# Mutating a minibinder against a Flavobacteriaceae phosphopantetheine-protein transferase

The starting design is a helical, 66-residue minibinder: MLEKILEYFLDLHGTYSDEFEDLLSGYDDETLERAFERFKARFEAEKLKGRTARMVETIFYHSILK

Its target is a phosphopantetheine-protein transferase from Flavobacteriaceae: MIELSGDLFKITKKQIHVWFINLDITEEKIIHLNHFLSEDEIIKASKFRFKKDKNCSIISRGALRLLSGKYLNTNPKTIKFKYGDFGKPYYDMHTELKFNVSHSGNMAVIAFVLNCEIGVDIEKLKYDFEVMDIVDNYFSESEIESLKKLPGQDQVKGFYRCWTRKESFIKAKSKGLSFPLDAFSVSINSDEEAEISETKWDKKEKDLWNLFSFTPQKEYIGAVSVRGNIENIKYFNLNELL

Computed backbone of the complex, before any changes:
Amino acid sequence: MIELSGDLFKITKKQIHVWFINLDITEEKIIHLNHFLSEDEIIKASKFRFKKDKNCSIISRGALRLLSGKYLNTNPKTIKFKYGDFGKPYYDMHTELKFNVSHSGNMAVIAFVLNCEIGVDIEKLKYDFEVMDIVDNYFSESEIESLKKLPGQDQVKGFYRCWTRKESFIKAKSKGLSFPLDAFSVSINSDEEAEISETKWDKKEKDLWNLFSFTPQKEYIGAVSVRGNIENIKYFNLNELL
Amino acid sequence: MLEKILEYFLDLHGTYSDEFEDLLSGYDDETLERAFERFKARFEAEKLKGRTARMVETIFYHSILK
């Protein structure tokens, strides 16, 4: 007997649920997900210049509504969202459930937690860009030193570890583009061990945060940051349920 | 000048953030023009495609303009 929606959508305190979505799905499935969108979300999707971005908007928001409906035990179409000062969405209802979303290339990610600040980021690796030419101006000194110590072939992965880990943290803090990137540091030397290693404004703040890194498929790196005690993280593939 | 930069980002990524527009609006045209020319000289548009708009906005703001 397959344990169904109850187990998949039962999230406990100190647990993170991370859902991966491959965006390369059939038009039939895109239309199905579009059905969950509100009128303003359909209008927003129509404003994208490129069809790929329009489809990503539909799939990502449709998936968010579908999953949220399962966790909240409510109709996906009726869920209302609000937006923070820097555009971060959150539920416009009383709930302990918190989420964050990201997409890159052909993948999206949605992360859920209870009663914690959360941020998630995913990036498709691109090797045709000289990453070391740009980091000297905005990553922290310790991150730049760590990147320079990596063999040249590993520097691209190191850059994306740094970027996704930092971006997930900034998003979890509900901050935006202008947040000083050199005011905190993340570890970058391995896929497995990810942490906030320095917070210059308050040396103790780094200890409040949990950072997890993930590789959902070849040529993708991502990270999730949560403010609070986290004991485990579970990964799911939404495409198996579409 | 602001409009030219924002149109470049629309052509490149199909979008730009409201925050990016707001941040750039705080700079005069001469500063924005110098930054934009430095940015285009340093980064080929074809190599920026496929990266997220947020990453490219971050490069522009933190590495070139600021």

The binder's fifth helix lies across target Ile134, Tyr138, Trp163 and Leu177, and the preceding loop reaches target Glu123 and Phe129. Helix 2 also covers target Leu177, while helix 1 forms salt bridges with target Arg49.

All structures and outcomes here are computed, not measured. Each design mutates the baseline, the best binder so far, and only improvements carry forward.

## Design 1: G14Y, M55Y

Problem: Binder loop residue Gly14 grazes the target; Met55, in helix 5, nestles against target Glu123, Phe159, Tyr160 and Trp163. What's the verdict on two tyrosines?

Solution: Unfavorable, with much weaker predicted binding. No reliable pose emerges. A rigid ring may not fit where flexible methionine does, though either mutation could be responsible.

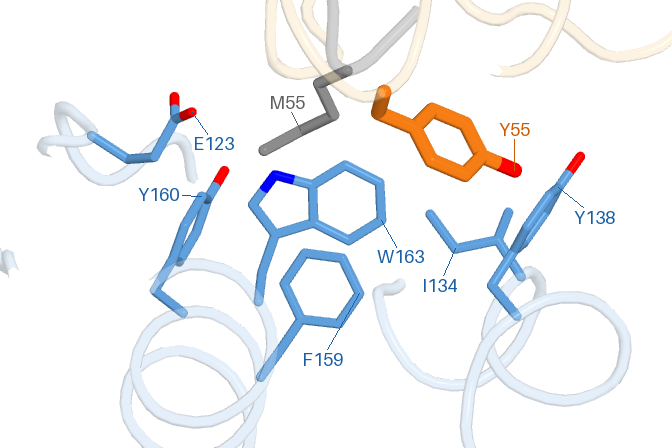
M55Y, with the old side chain gray, the new orange, and target residues including Phe159, Tyr160 and Trp163 blue. Here and below, any dashes link polar atoms that lie close in one sampled model; the discussion ignores those that don't recur across predictions.

## Design 2: R54W, I59M, H62Y

Problem: In helix 5, Arg54 touches target Trp163, Glu167 and Leu177; Ile59 meets target Phe129 and Ile134; His62 hydrogen-bonds to target Leu177's backbone. Does this design gain or lose affinity?

Solution: It loses considerable predicted affinity. Trp54 hydrogen-bonds to target Glu167, Met59 shifts to target Tyr138, and Tyr62 bonds to target Leu181's backbone. Packing elsewhere is lost, suggesting that the combination seats the helix poorly.

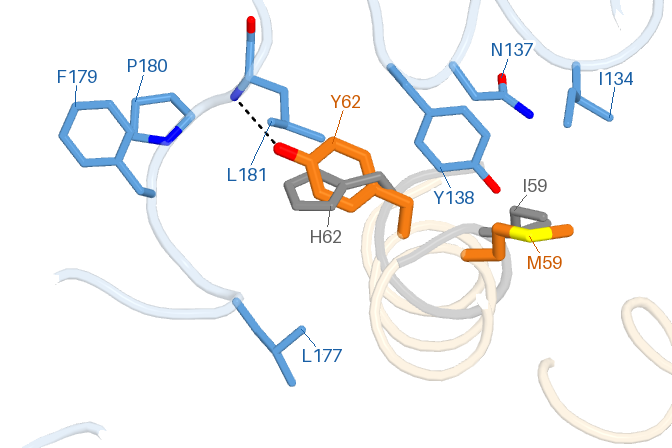
H62Y and I59M near target Ile134, Tyr138 and Leu181.

## Design 3: T52S, S63L

Problem: Binder loop residue Thr52 hydrogen-bonds to target Glu123, and Ser63, in helix 5, to target Ile134's backbone. Is this design better, worse or the same?

Solution: Worse, by prediction. Ser52 keeps its bond but loses packing; Leu63 trades its bond for packing on target Ile134. Either loss might matter here.

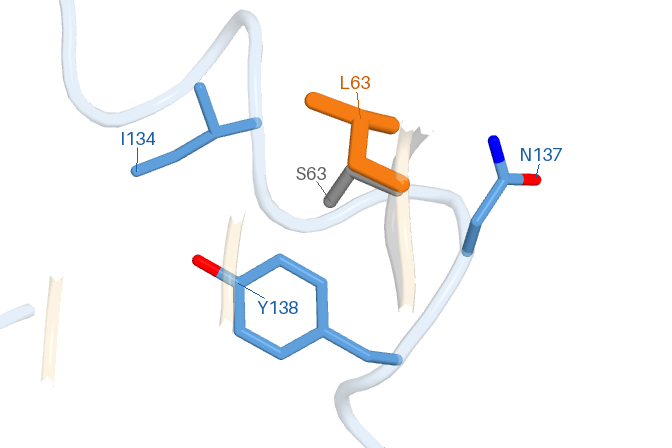
S63L beside target Ile134, Asn137 and Tyr138.

## Design 4: F20V, R54P

Problem: Binder Phe20, in helix 2, and Arg54 both rest on target Leu177. What's the binding verdict on replacing them?

Solution: Unfavorable: far weaker computed binding, without a dependable pose. Proline may distort helix 5, and valine may be too short to cover target Leu177.

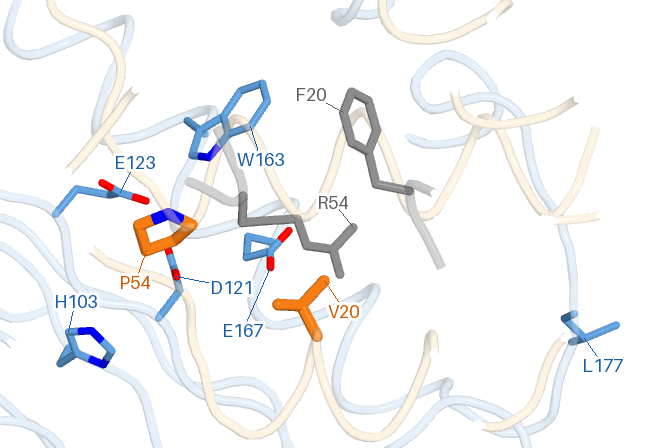
R54P and F20V near target Trp163, Glu167 and Leu177.

## Design 5: E44P, T58S

Problem: Binder loop residue Glu44 has no lasting target contact; Thr58, in helix 5, leans on target Trp163. Is this pair an upgrade?

Solution: Yes, a predicted upgrade, and the new baseline. Ser58 retains that packing and hydrogen-bonds to target Tyr138, although binder Ser63's contacts fade. Pro44 makes no lasting contact. The new bond, a stiffer loop, or both may help.

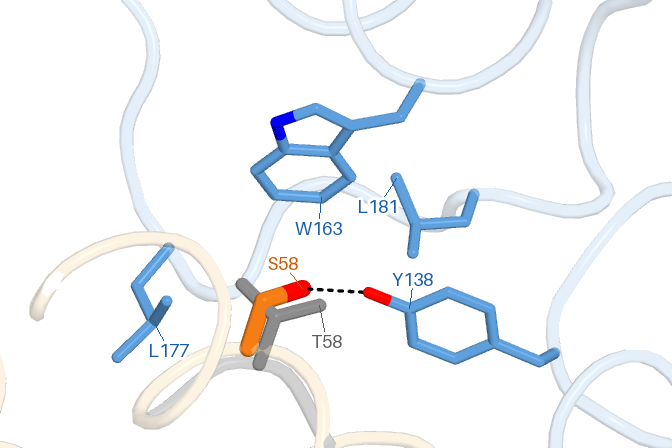
T58S beside target Tyr138 and Trp163.

## Design 6: R54W, K66R

Problem: Binder Arg54 now forms a salt bridge with target Glu167; the binder's terminal Lys66 has no steady partner. In which direction do these mutations push binding?

Solution: Sharply downward, in the prediction. Trp54 lies against target Glu167, Gly176 and Leu177, and Arg66 bonds to target Asn137's backbone. These contacts may not repay losing the salt bridge and binder Ser58's hydrogen bond.

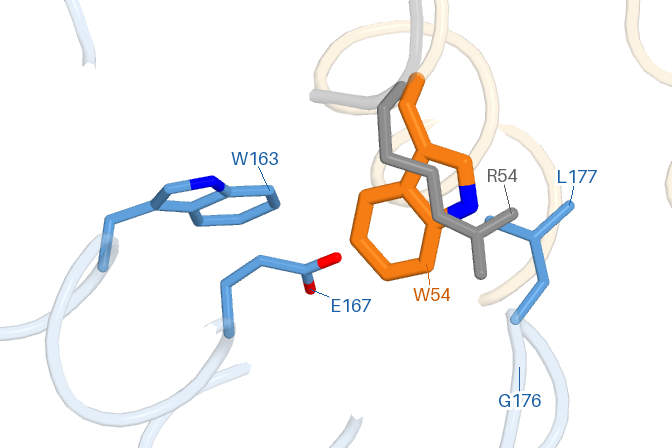
R54W among target Trp163, Glu167, Gly176 and Leu177.

## Design 7: R51L, T52P

Problem: Binder loop residue Arg51 pairs with target Asp128 and hydrogen-bonds to target Tyr160; Thr52 bonds to target Glu123. What's the verdict on nonpolar replacements?

Solution: Neutral. Predicted binding is essentially unchanged, so the baseline stays. Leu51 meets target Phe129 and Ile134, and Pro52 meets target Glu123 and Tyr160. This packing plausibly offsets the lost polar bonds.

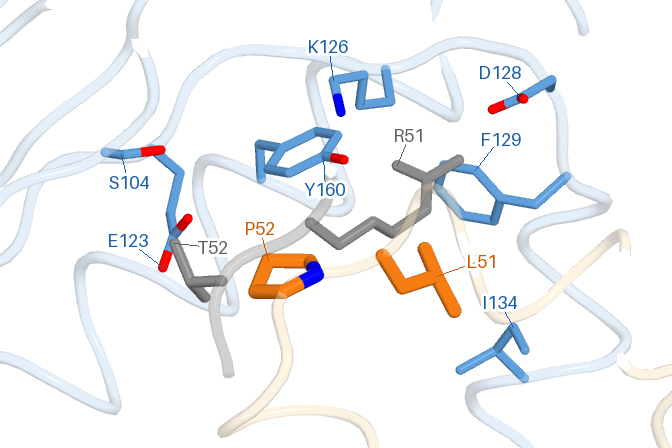
R51L and T52P near target Glu123, Asp128 and Phe129.

## Design 8: S63L, K66R

Problem: Binder Ser63 now only brushes target Ile134 and Tyr138, and binder Lys66 remains unengaged. Does this design gain or lose affinity?

Solution: It gains predicted affinity and becomes the baseline. Leu63 settles against target Ile134, Asn137 and Tyr138; Arg66 finds no steady partner. Unlike in design 3, leucine sacrifices no hydrogen bond, which may explain the difference, though its companion mutation also differs.

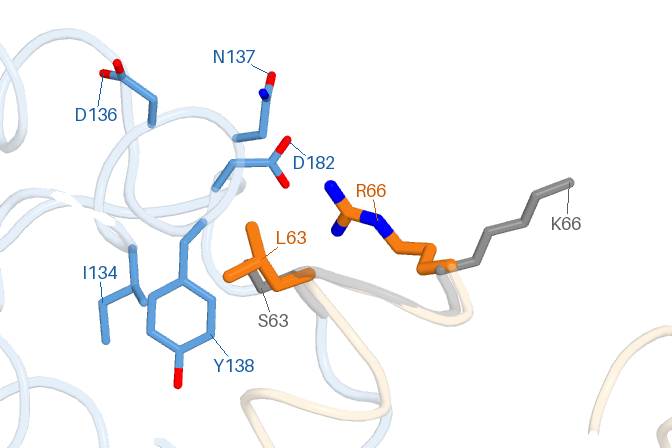
S63L and K66R near target Ile134, Asn137 and Tyr138.

## Design 9: R42K, H62W

Problem: Binder Arg42, in helix 3, and His62 hydrogen-bond to the target backbone at Asp133 and Leu177, respectively. Is replacing them better, worse or the same?

Solution: Worse, as modelled. Lys42 touches target Asp133, and Trp62 touches target Tyr138, Pro180 and Leu181, but both bonds disappear. Packing alone seems a poor substitute here.

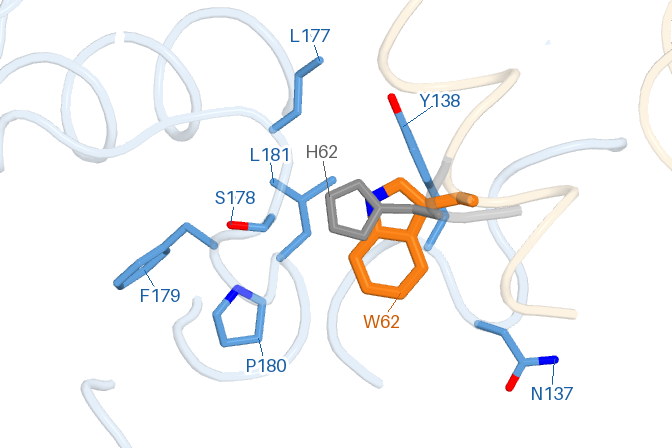
H62W near target Tyr138, Leu177 and Pro180.

## Design 10: R54L, S58Y

Problem: Binder Arg54 pairs with target Glu167; Ser58 bonds to target Tyr138 and touches target Trp163. What's the binding verdict on these mutations?

Solution: Unfavorable: much weaker predicted binding, with no trustworthy pose. Tyrosine may overcrowd serine's small space, and leucine cannot bond to the glutamate.

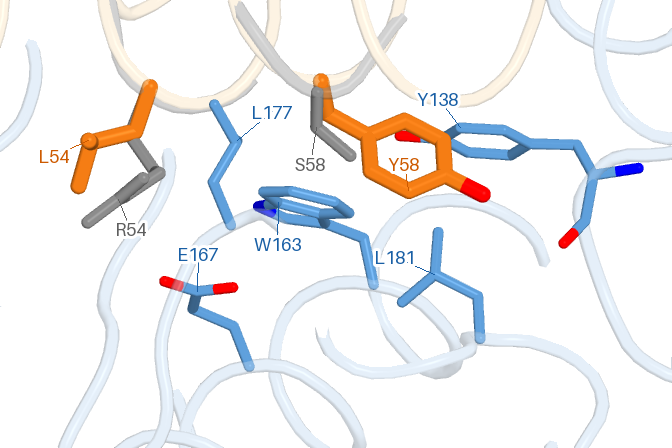
S58Y and R54L, laid onto the baseline's pose, near target Tyr138, Trp163 and Glu167.

## Design 11: L10Y, D11N

Problem: In helix 1, Leu10 skims target Arg49, with which binder Asp11 forms a salt bridge. Is this pair an upgrade?

Solution: No, a predicted downgrade. Tyr10 leans on target Arg49 and Asn11 hydrogen-bonds to it, but the salt bridges from binder positions 7 and 11 both vanish. Losing them together may be the cost.

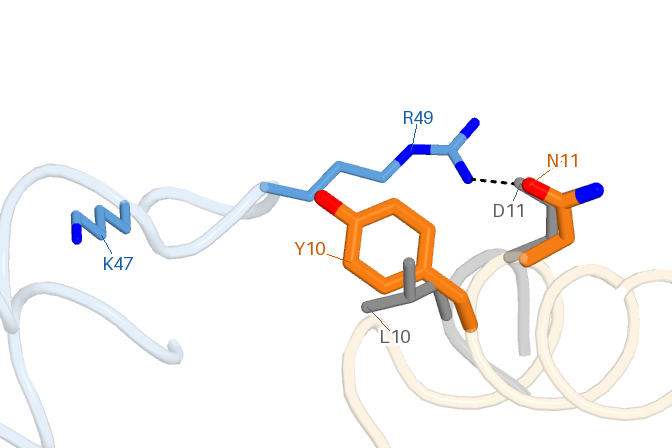
L10Y and D11N beside target Lys47 and Arg49.

## Design 12: S58T, L63S, R66K

Problem: Binder Ser58 bonds to target Tyr138; Leu63 covers target Ile134, Asn137 and Tyr138; binder Arg66 is unengaged. In which direction does restoring the original residues push binding?

Solution: Steeply downward, by computation. Thr58 lacks the hydrogen bond and Ser63 loses most packing, although Lys66 touches target Asn137. This supports the earlier mutations as a group, without isolating one.

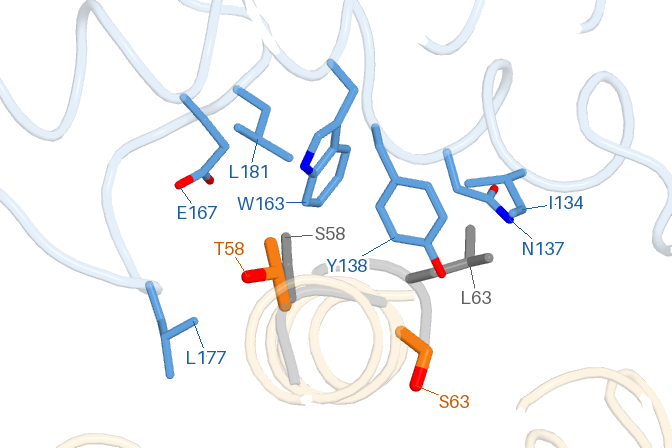
S58T and L63S near target Ile134, Tyr138 and Trp163.

## Design 13: D11V, L63V

Problem: Binder Asp11 pairs with target Arg49; Leu63 covers the patch around target Ile134. What's the verdict on two valines?

Solution: Neutral. Expected binding is about the same, and the baseline stays. Val11 loses its salt bridge, while Val63 still reaches target Ile134 and Tyr138. Binder Glu7's remaining salt bridge may suffice.

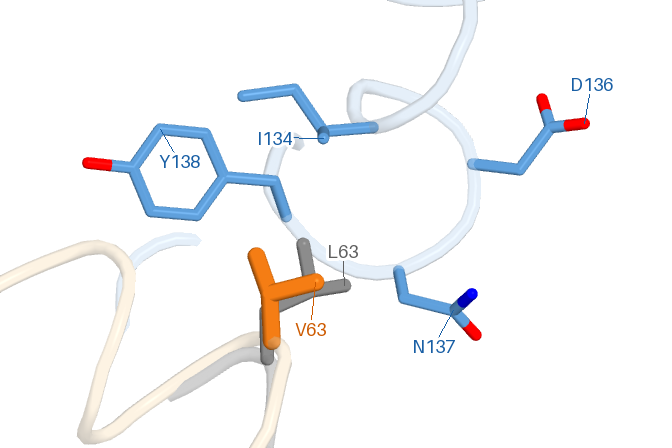
L63V beside target Ile134, Asn137 and Tyr138.

## Design 14: R51L, T52S, R54W

Problem: Binder Arg51 and Arg54 pair with target Asp128 and Glu167, respectively; Thr52 bonds to target Glu123. Does this design gain or lose affinity?

Solution: It gains predicted affinity and becomes the baseline. Leu51 rests on target Lys126 and Phe129, and Ser52 keeps its bond. Trp54 spans target Trp163, Gly176 and Leu177 while hydrogen-bonding to target Glu167.

In designs 2 and 6, this tryptophan misses target Trp163. Smaller neighbors may now let it settle, though other baseline differences could contribute.

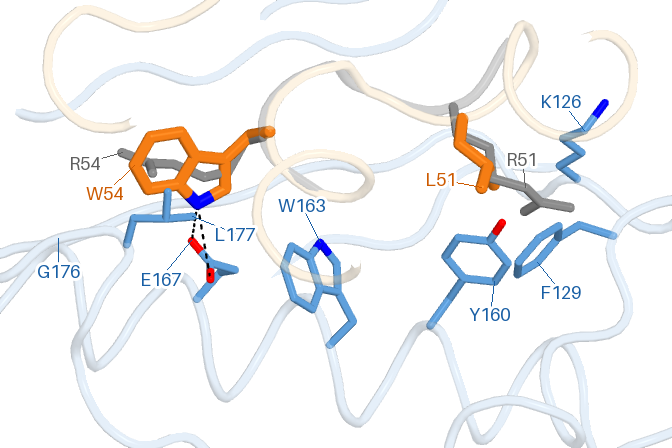
R54W and R51L near target Phe129, Trp163 and Glu167.

## Design 15: E19L, R66A

Problem: Glu19, in helix 2, touches target Phe86 and Gly176 and bonds to target Leu177's backbone; binder Arg66 is unengaged. Is this design better, worse or the same?

Solution: Far worse, by prediction. Leu19 retains only target Phe86, Ala66 grazes target Asn137, and binder Phe20, Leu23 and Trp54 each lose packing. The glutamate probably anchors this region.

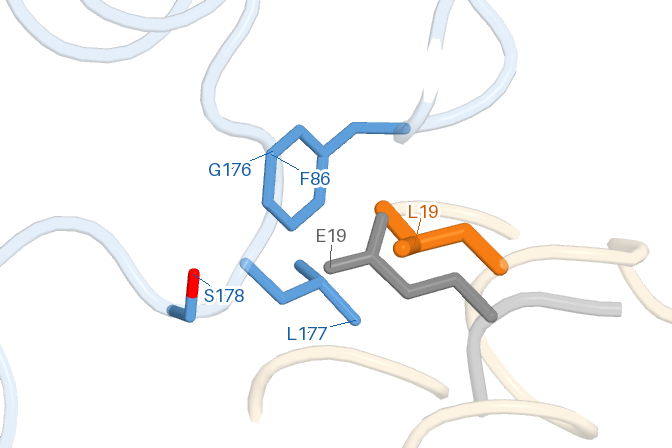
E19L beside target Phe86, Gly176 and Leu177.

## Design 16: E19D, L63F

Problem: Binder Glu19 reaches target Phe86, Gly176 and Leu177; Leu63 touches target Ile134 and Asn137. What's the binding verdict on these mutations?

Solution: Unfavorable: far weaker predicted binding. Asp19 keeps the backbone bond but loses target Phe86 and Gly176. Phe63 makes no stable contact, and binder His62 loses its hydrogen bond. Aspartate may be too short, phenylalanine too bulky, or both.

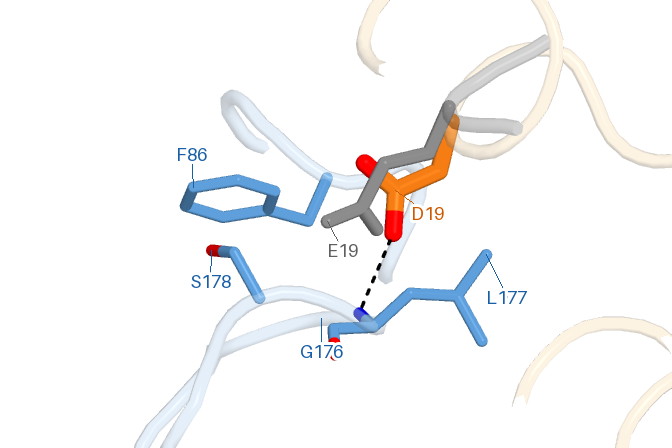
E19D beside target Phe86, Gly176 and Leu177.

## Design 17: G14L, E57D

Problem: Binder Gly14 brushes target Arg49 and Phe50; Glu57, in helix 5, rests on target Leu177. Is this pair an upgrade?

Solution: No, a computed downgrade. Leu14 finds no partner, Asp57 keeps its contact, and binder Trp54 loses target Gly176. The contacts explain little; the loop may need glycine's flexibility, or aspartate may weaken the helix.

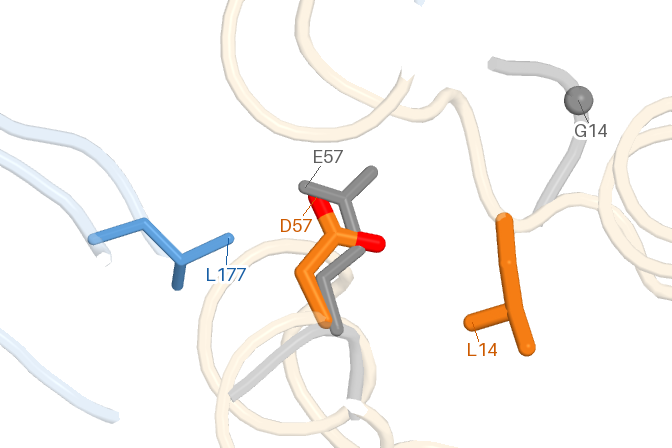
G14L and E57D with target Leu177, the old binder laid onto the new pose.

## The final design

Design 14 is best overall, carrying E44P, R51L, T52S, R54W, T58S, S63L and K66R. Its interface is confidently modelled, and its predicted binding is far better than the starting design's.

Its sequence is: MLEKILEYFLDLHGTYSDEFEDLLSGYDDETLERAFERFKARFPAEKLKGLSAWMVESIFYHLILR

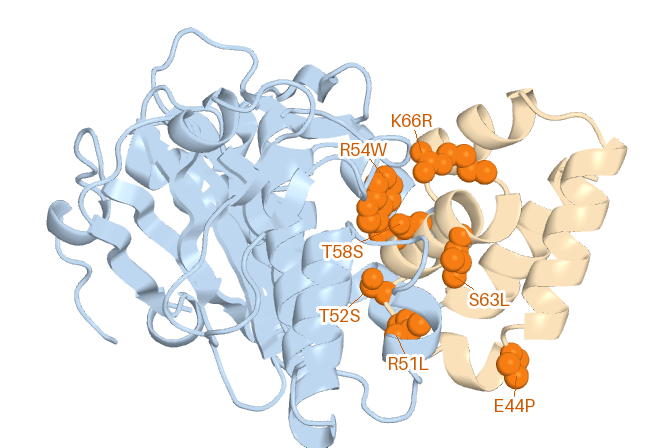
The final complex, with the target pale blue, the binder pale orange and mutated side chains as orange spheres.

## What this target wants

The predictions favor a closely fitted helix 5: methionine at 55 against the target's aromatic residues, a small hydrogen-bonding serine at 58, isoleucine at 59, and histidine at 62 reaching the target backbone. Alongside binder Ser58, leucine or valine suits position 63. Tryptophan at 54 is favored only in the combination that includes binder Leu51 and Ser52.

Elsewhere, they favor glutamate at 19 and hydrophobic cover from 20 and 23 around target Leu177, plus an acidic residue in helix 1 facing target Arg49.

Because the mutations come in groups, individual preferences remain inferences. The predictions caution against bulky rings at 55, 58 and 63, larger rings at 62, proline at 54, and replacing binder Gly14 or Glu19.